Client: The target is a WXG repeat protein from Mycobacteriaceae, possibly just one domain of it, and I have a two-helix minibinder to start from.

Target: MPAGVIKLTNEEMLNIAQQGQSHCDSYSAQTRALVNVANEFATMHMRGAAGVAVLNKTTELQQTVDRMTQTSSEKYQGVGQFAQAGLNSTQEAQSRIMAIASA

Starting binder: MKKILRVLKRFNKKMASAFKEMMSLVKKVDGDDSEAAEKYIDLAKKMKKTATDEIEELEELLKK

Predicted structure:
């Protein structure tokens, strides 16, 4: 199983999941900032079709970011839950071994 | 983990295509010197860099 396949420890997988969820949050925040700037274009060029086009395209991007970050976040959450379960199981087995050795 | 990388690579492709279209539109609206156009372009570049950095980190961890 490990031969020819990258092995990640449960701790490494948990770190990746946490970092990935942070990136999803950053994308959402940056997209909101883009929408704010696009609204400035529309406000400054209220009669201009080009300003409206920028706002419309930015809104379309926001929808794309929302869909993709939701999908990515779900995958990161699953990886994190699996890694946490692995860490909990290892810790529990270790504690039982230590209890037996003390008896 | 390869499923996550596949999703992120597809996301990066869609982002790059959308940014190309939006940067072209922005340049037509305000030209090169507009403060709002520069803010927009800078934010878009940061988003692309963040996605690219994340993909590179995952690929490095998965490298054989």

What is the site like?

Consultant: It is a long, largely hydrophobic surface formed by the target's helices, with H23, Y27 and Y76 toward one end and V37 and F41 toward the other. Every structure and binding effect here is computed by a predictive model, not measured. All mutations are in the binder, and each variant is compared with the baseline, the best design so far.

Client: Would L61A count as an affinity-maturing change?

Consultant: No, predicted affinity stays flat, so the baseline stands. Binder L61 rests on target I16, whereas alanine only grazes target L8 and I16. Binder E57 gains a hydrogen bond to target H23, which may offset the loss.

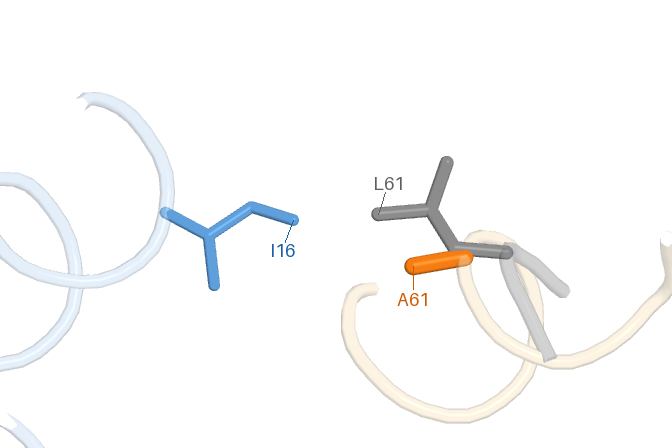
L61A near target I16, with the old side chain gray, the new one orange and target residues blue. Throughout, dashed lines are the polar contacts of just the one model drawn; the discussion ignores those that don't recur across predictions.

Client: Evaluate the effect of Y40M on affinity.

Consultant: Predicted affinity falls sharply. Binder Y40 lies against target L34, V37, F41 and T58, and hydrogen-bonds to T58. Methionine has neither ring nor hydroxyl, which may matter in this design, but the variant cannot be placed reliably.

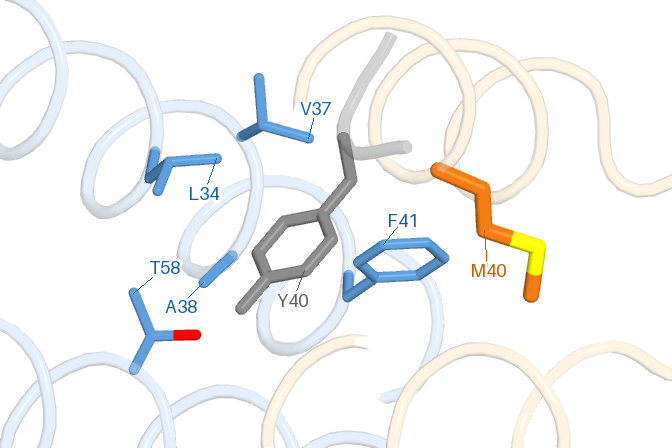
Y40M overlaid on the baseline pose, with target L34, V37, A38, F41 and T58.

Client: Does V7P+V29D+Y40F+L62V strengthen the binder's hold?

Consultant: No, modelled binding gets weaker and the pose is uncertain. Proline could disrupt the helix where binder V7 meets target T71, aspartate brings charge near target F41, and phenylalanine cannot hydrogen-bond to target T58. No single mutation can be blamed.

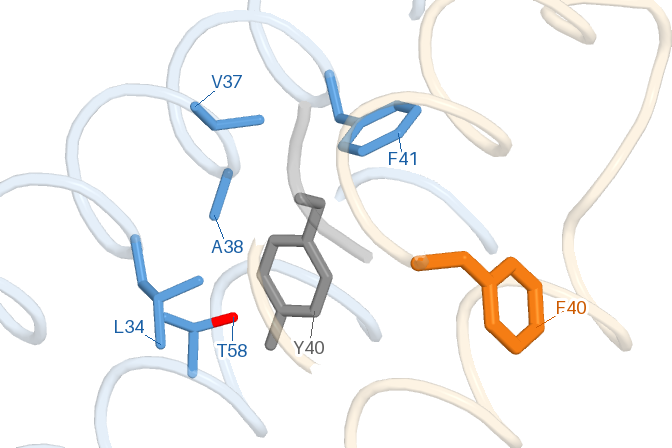
Y40F overlaid on the baseline pose, with target L34, V37, A38, F41 and T58.

Client: Tell me whether I4A+L8Y+V26A+K64V affects binding.

Consultant: It seems to: predicted binding weakens, with no dependable pose. The alanines trim side chains that cover target K75 and Y76 (binder I4) and target F41 and V54 (binder V26). Tyrosine may also be too bulky near target S72.

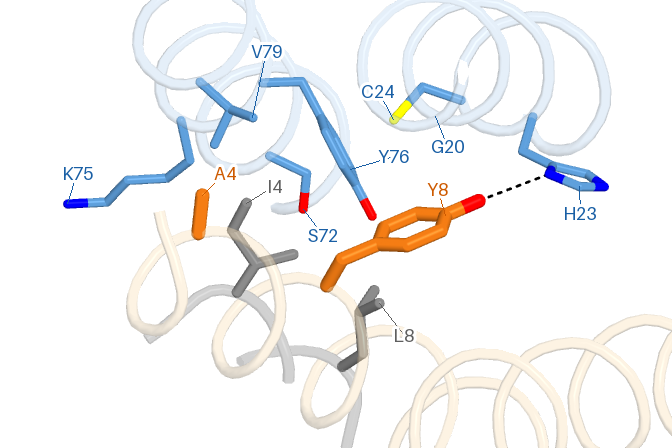
L8Y and I4A, with target residues including S72, K75, Y76 and V79.

Client: Would S34T+K39Q+E54M+L58S mature affinity?

Consultant: No, it is expected to erode affinity, and the binder's placement is unclear. Methionine cannot keep binder E54's hydrogen bond to target Y76, and serine removes a hydrophobic side chain near target I16. Either could contribute.

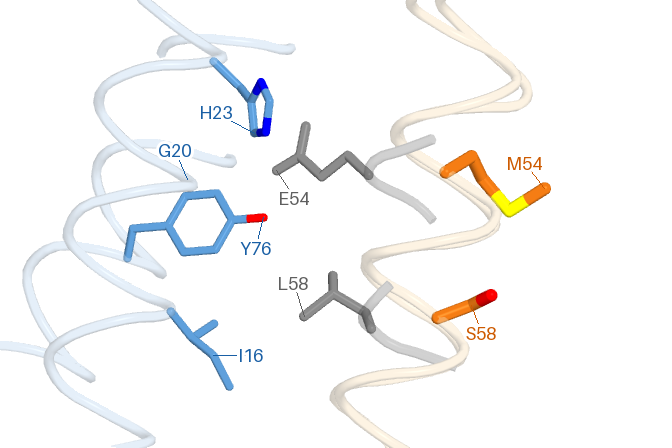
E54M and L58S overlaid on the baseline pose, with target I16, G20, H23 and Y76.

Client: How does D30T+Y40M+T50N affect affinity?

Consultant: Predicted affinity increases, making this the new baseline. Binder D30 only brushes target H45, but T30 packs against target F41. In a shifted pose, binder M40 sits among target L34, V37, A38 and V54, and binder N50 reaches target H23 as well as Y27. Since Y40M alone fares badly, one or both companions apparently change what suits that position.

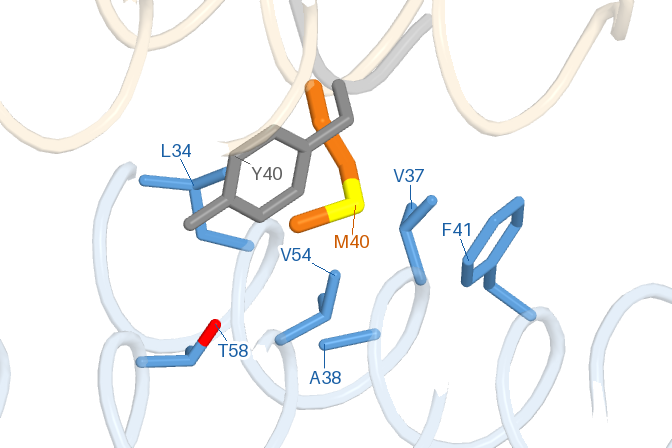
Y40M with target L34, V37, A38, F41, V54 and T58.

Client: Does L5S+L58F+L61M tighten binding?

Consultant: No, predicted binding gets much weaker, and no clear pose emerges. In the baseline, binder L58 and L61 both rest on target I16, and binder L5 skims target V79. Reshaping the first pair while making the other polar may spoil the fit at this end.

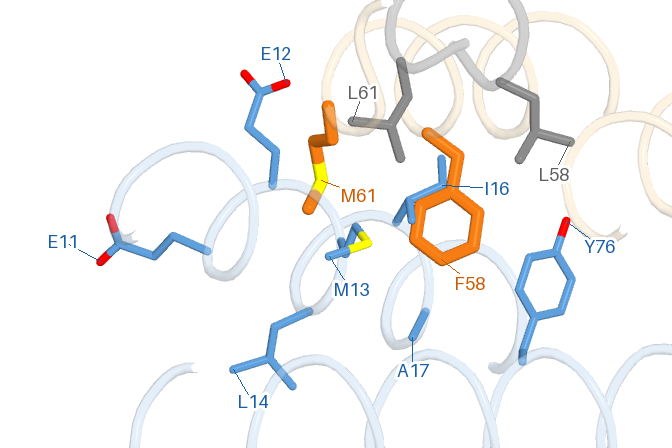
L61M and L58F overlaid on the baseline pose, with target residues including E12, M13 and I16.

Client: Does M1V+F11I+V29F+A36I make a difference?

Consultant: It appears to: modelled binding weakens greatly, leaving the pose in doubt. Binder M1 and F11 shrink where they meet target V79 and M68, respectively, while binder V29 and A36 grow near target V54 and F41. Lost packing and crowding are both plausible.

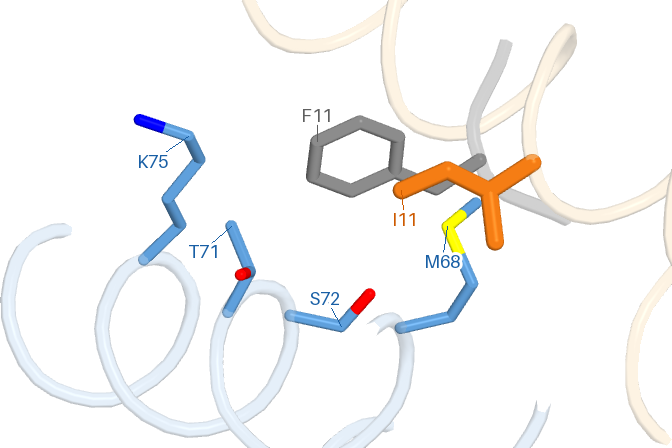
F11I overlaid on the baseline pose, with target M68, T71, S72 and K75.

Client: Is F19E+E21Q+N50F affinity-maturing?

Consultant: No, it severely erodes predicted affinity, with no trustworthy pose. Binder F19 nestles against target Y27, L61 and V65, where burying a charge is probably costly. E21Q also removes the salt bridge to target K57, and N50F adds bulk beside target Y27.

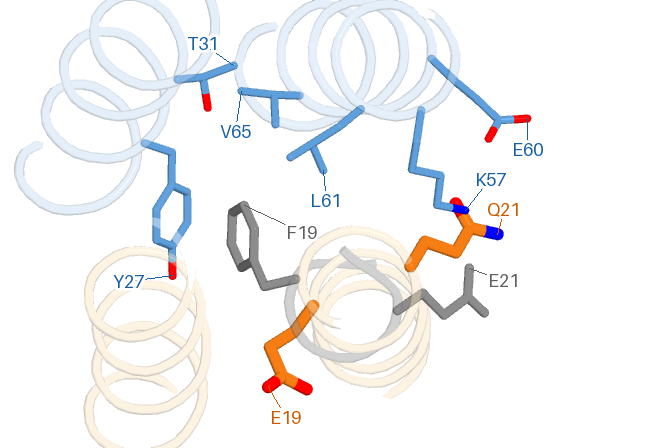
F19E and E21Q overlaid on the baseline pose, with target residues including Y27, K57, L61 and V65.

Client: Assess the effect of M40Q.

Consultant: Predicted affinity drops steeply, and the binder has no settled placement. Glutamine is about methionine's size, but target L34, V37, A38 and V54 offer only nonpolar side chains. The likely cost is burying an amide without hydrogen-bond partners.

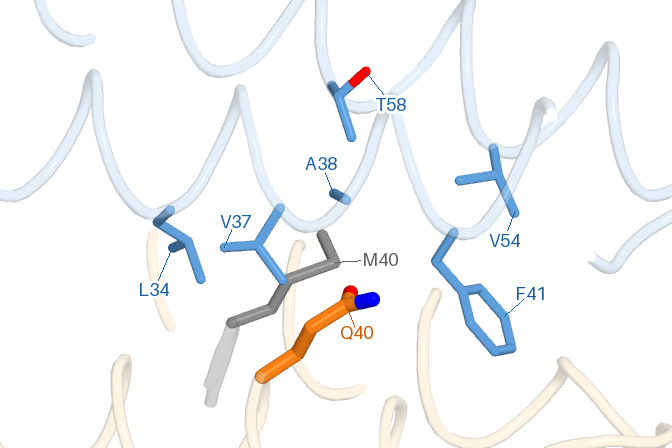
M40Q with target L34, V37, A38, F41, V54 and T58.

Client: Does L5V+F19Q+M22S+S34D strengthen the hold?

Consultant: No, computed binding is far weaker and the pose unreliable. Binder F19 and M22 both cover target L61, so polar replacements probably strip hydrophobic packing from the middle of the interface, though neither is tested alone.

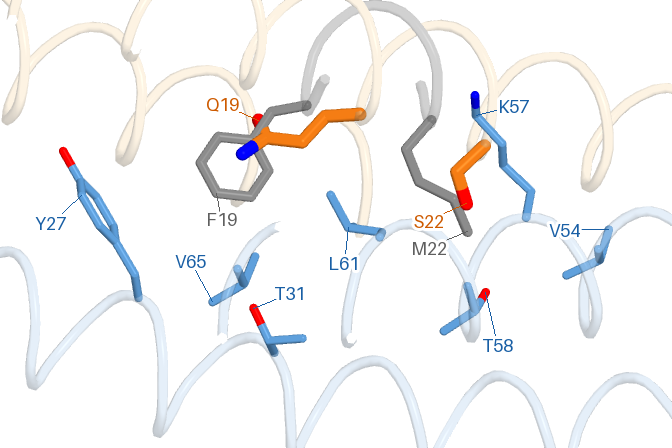
F19Q and M22S overlaid on the baseline pose, with target residues including Y27, K57, L61 and V65.

Client: Tell me whether F11N affects binding.

Consultant: It seems to: predicted binding improves greatly, and this becomes the baseline. Binder F11 lies across target M68, T71, S72 and K75. Asparagine keeps the M68 contact and hydrogen-bonds to S72. A small polar side chain apparently suits this partly polar patch, although contacts also rearrange elsewhere.

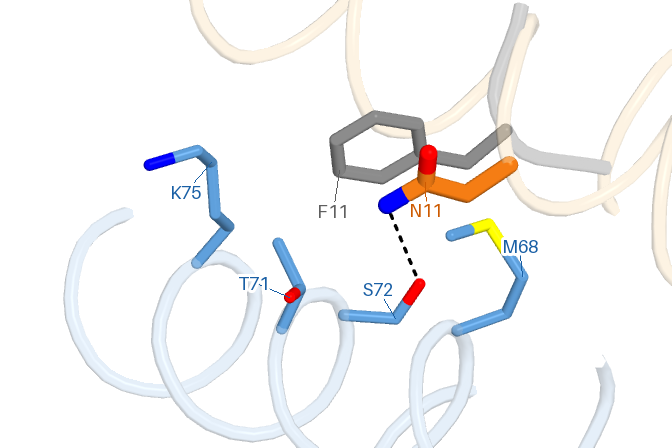
F11N with target M68, T71, S72 and K75.

Client: Would A44L be an affinity-maturing change?

Consultant: No, predicted affinity erodes. Leucine packs against target L34, which alanine hardly reaches, but the pose shifts and the hydrogen bond from binder N11 to target S72 disappears. The extra bulk may displace the binder at a cost greater than the local gain.

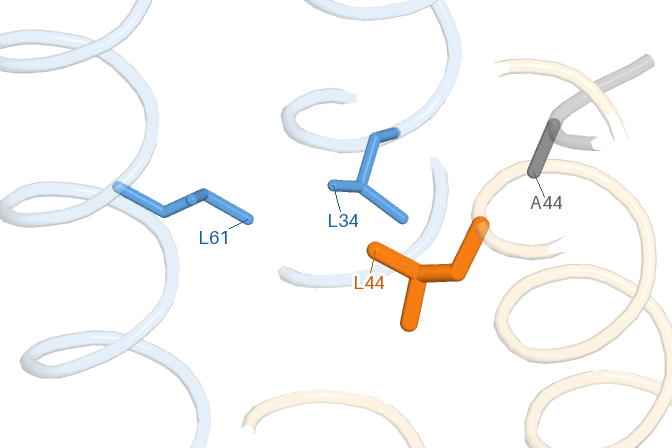
A44L with target L34 and L61.

Client: Evaluate L8I+K14A+M15L+M22T.

Consultant: Modelled affinity increases, so all four mutations enter the baseline. Binder I8 keeps leucine's contacts with target S72, K75 and Y76, and binder A14 still meets target M68. Binder L15 trades target T69 for V65, and binder T22 trades target T31 for K57. The pose shifts, and binder N12 hydrogen-bonds to target Y27 instead of Y76. More compact side chains may seat the helix better, but the credit is shared.

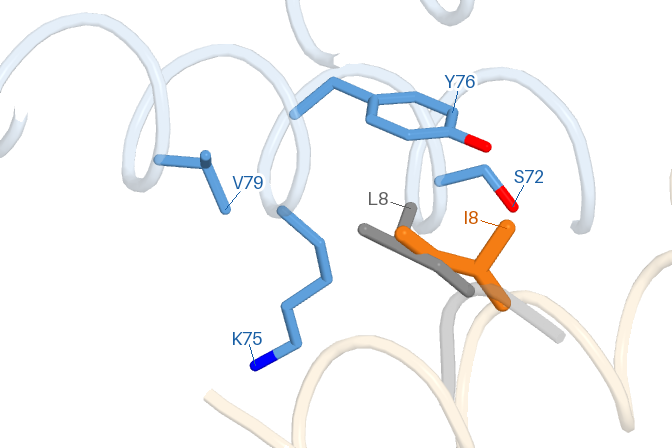
L8I with target S72, K75, Y76 and V79.

Client: Does K2M+I8Y+S34Q+E54P strengthen binding?

Consultant: No, binding is predicted to be much weaker, with no convincing pose. Proline removes binder E54's hydrogen bonds to target Y27 and Y76 and may kink the helix. Tyrosine could also crowd the spot binder I8 fills beside target Y76.

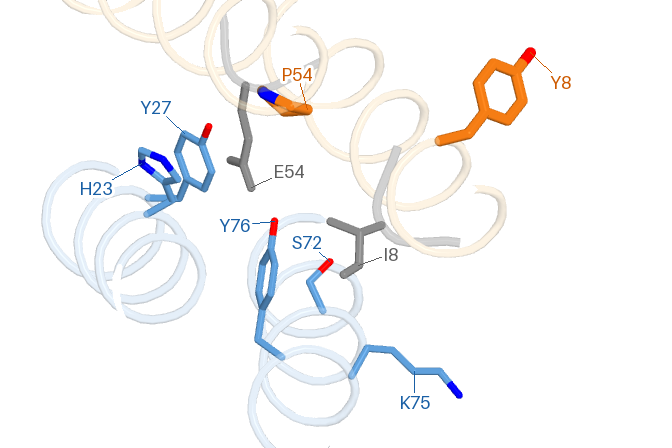
I8Y and E54P overlaid on the baseline pose, with target H23, Y27, S72, K75 and Y76.

Client: Does I4E+N50F+A51Y+E54S change how it binds?

Consultant: It seems to: predicted binding weakens sharply. Binder E4 keeps contact with target K75, and binder F50 and Y51 pack against target Y27. However, Y27 loses its hydrogen bonds to binder N12, E54 and the backbone at binder positions 50 and 51, and binder S54 scarcely reaches target Y76. The aromatic packing apparently cannot replace that network.

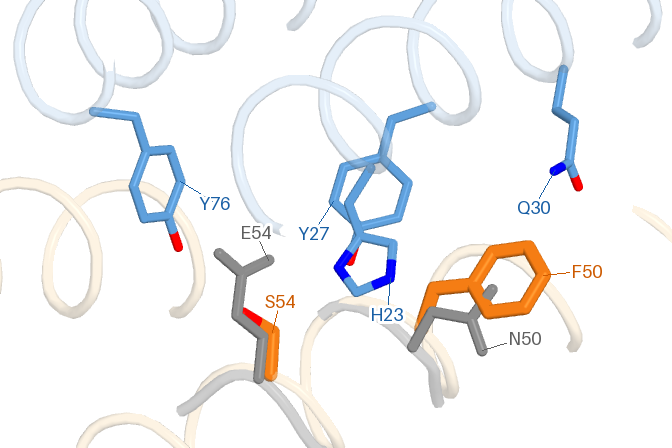
E54S and N50F with target H23, Y27, Q30 and Y76.

Client: Would L15F+T22L+L43K+A51H mature affinity?

Consultant: No, predicted affinity erodes badly and the pose is unresolved. Binder L15 and A51 both adjoin target Y27, where rings may not fit, and L43K puts a charge against target A33 and L34. Their effects cannot be separated.

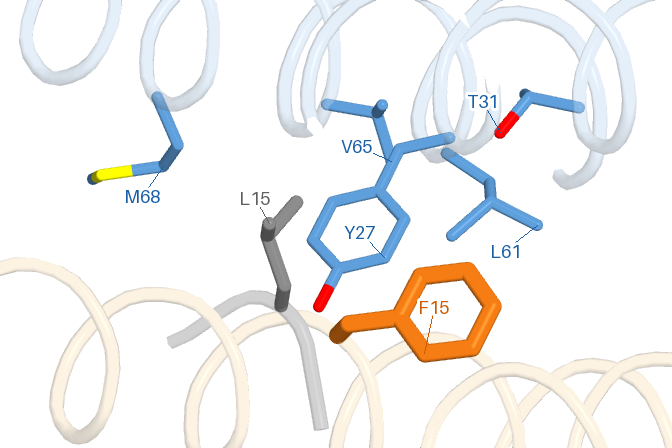
L15F overlaid on the baseline pose, with target Y27, T31, L61, V65 and M68.

Client: Which design is best overall?

Consultant: The one carrying L8I+F11N+K14A+M15L+M22T+D30T+Y40M+T50N. It is predicted to bind far better than the start, with a confidently modelled interface.

Final binder: MKKILRVIKRNNKALASAFKETMSLVKKVTGDDSEAAEKMIDLAKKMKKNATDEIEELEELLKK

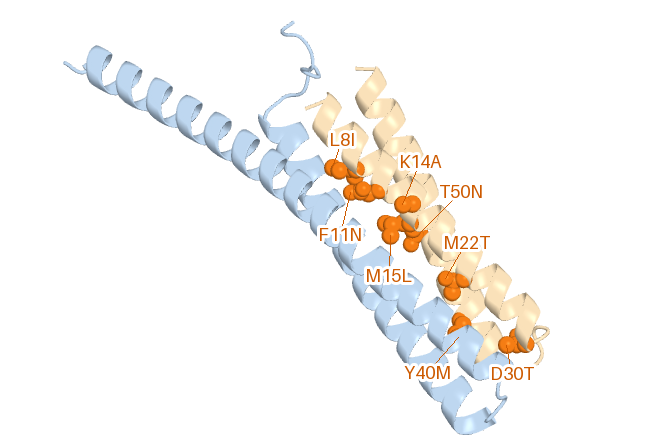
The final complex, with the target pale blue, the binder pale orange and the changed side chains as orange spheres.

Client: So what does this target want from a binder?

Consultant: The predictions favor a hydrophobic stripe with a few well-placed polar groups. Binder L15 and F19 cover target Y27 and V65, while binder M40 and L43 cover the patch around target L34. Methionine at 40 is favored only in context, arriving with binder T30 and N50. Compact side chains fit at binder positions 8, 14 and 22.

Among the polar groups, the clearest gain is binder N11 beside target S72. The favored design also keeps hydrogen bonds from binder E54 to target Y27 and Y76, and from binder N12 to Y27, plus a salt bridge from binder E21 to target K57.

Single mutations argue against a polar amide at binder position 40 and extra bulk at 44. More tentatively, since the evidence comes from combined mutations, the predictions disfavor prolines in the helices, polar or charged residues at binder positions 19 and 43, large rings at 8, 50 and 51, and giving up binder E54.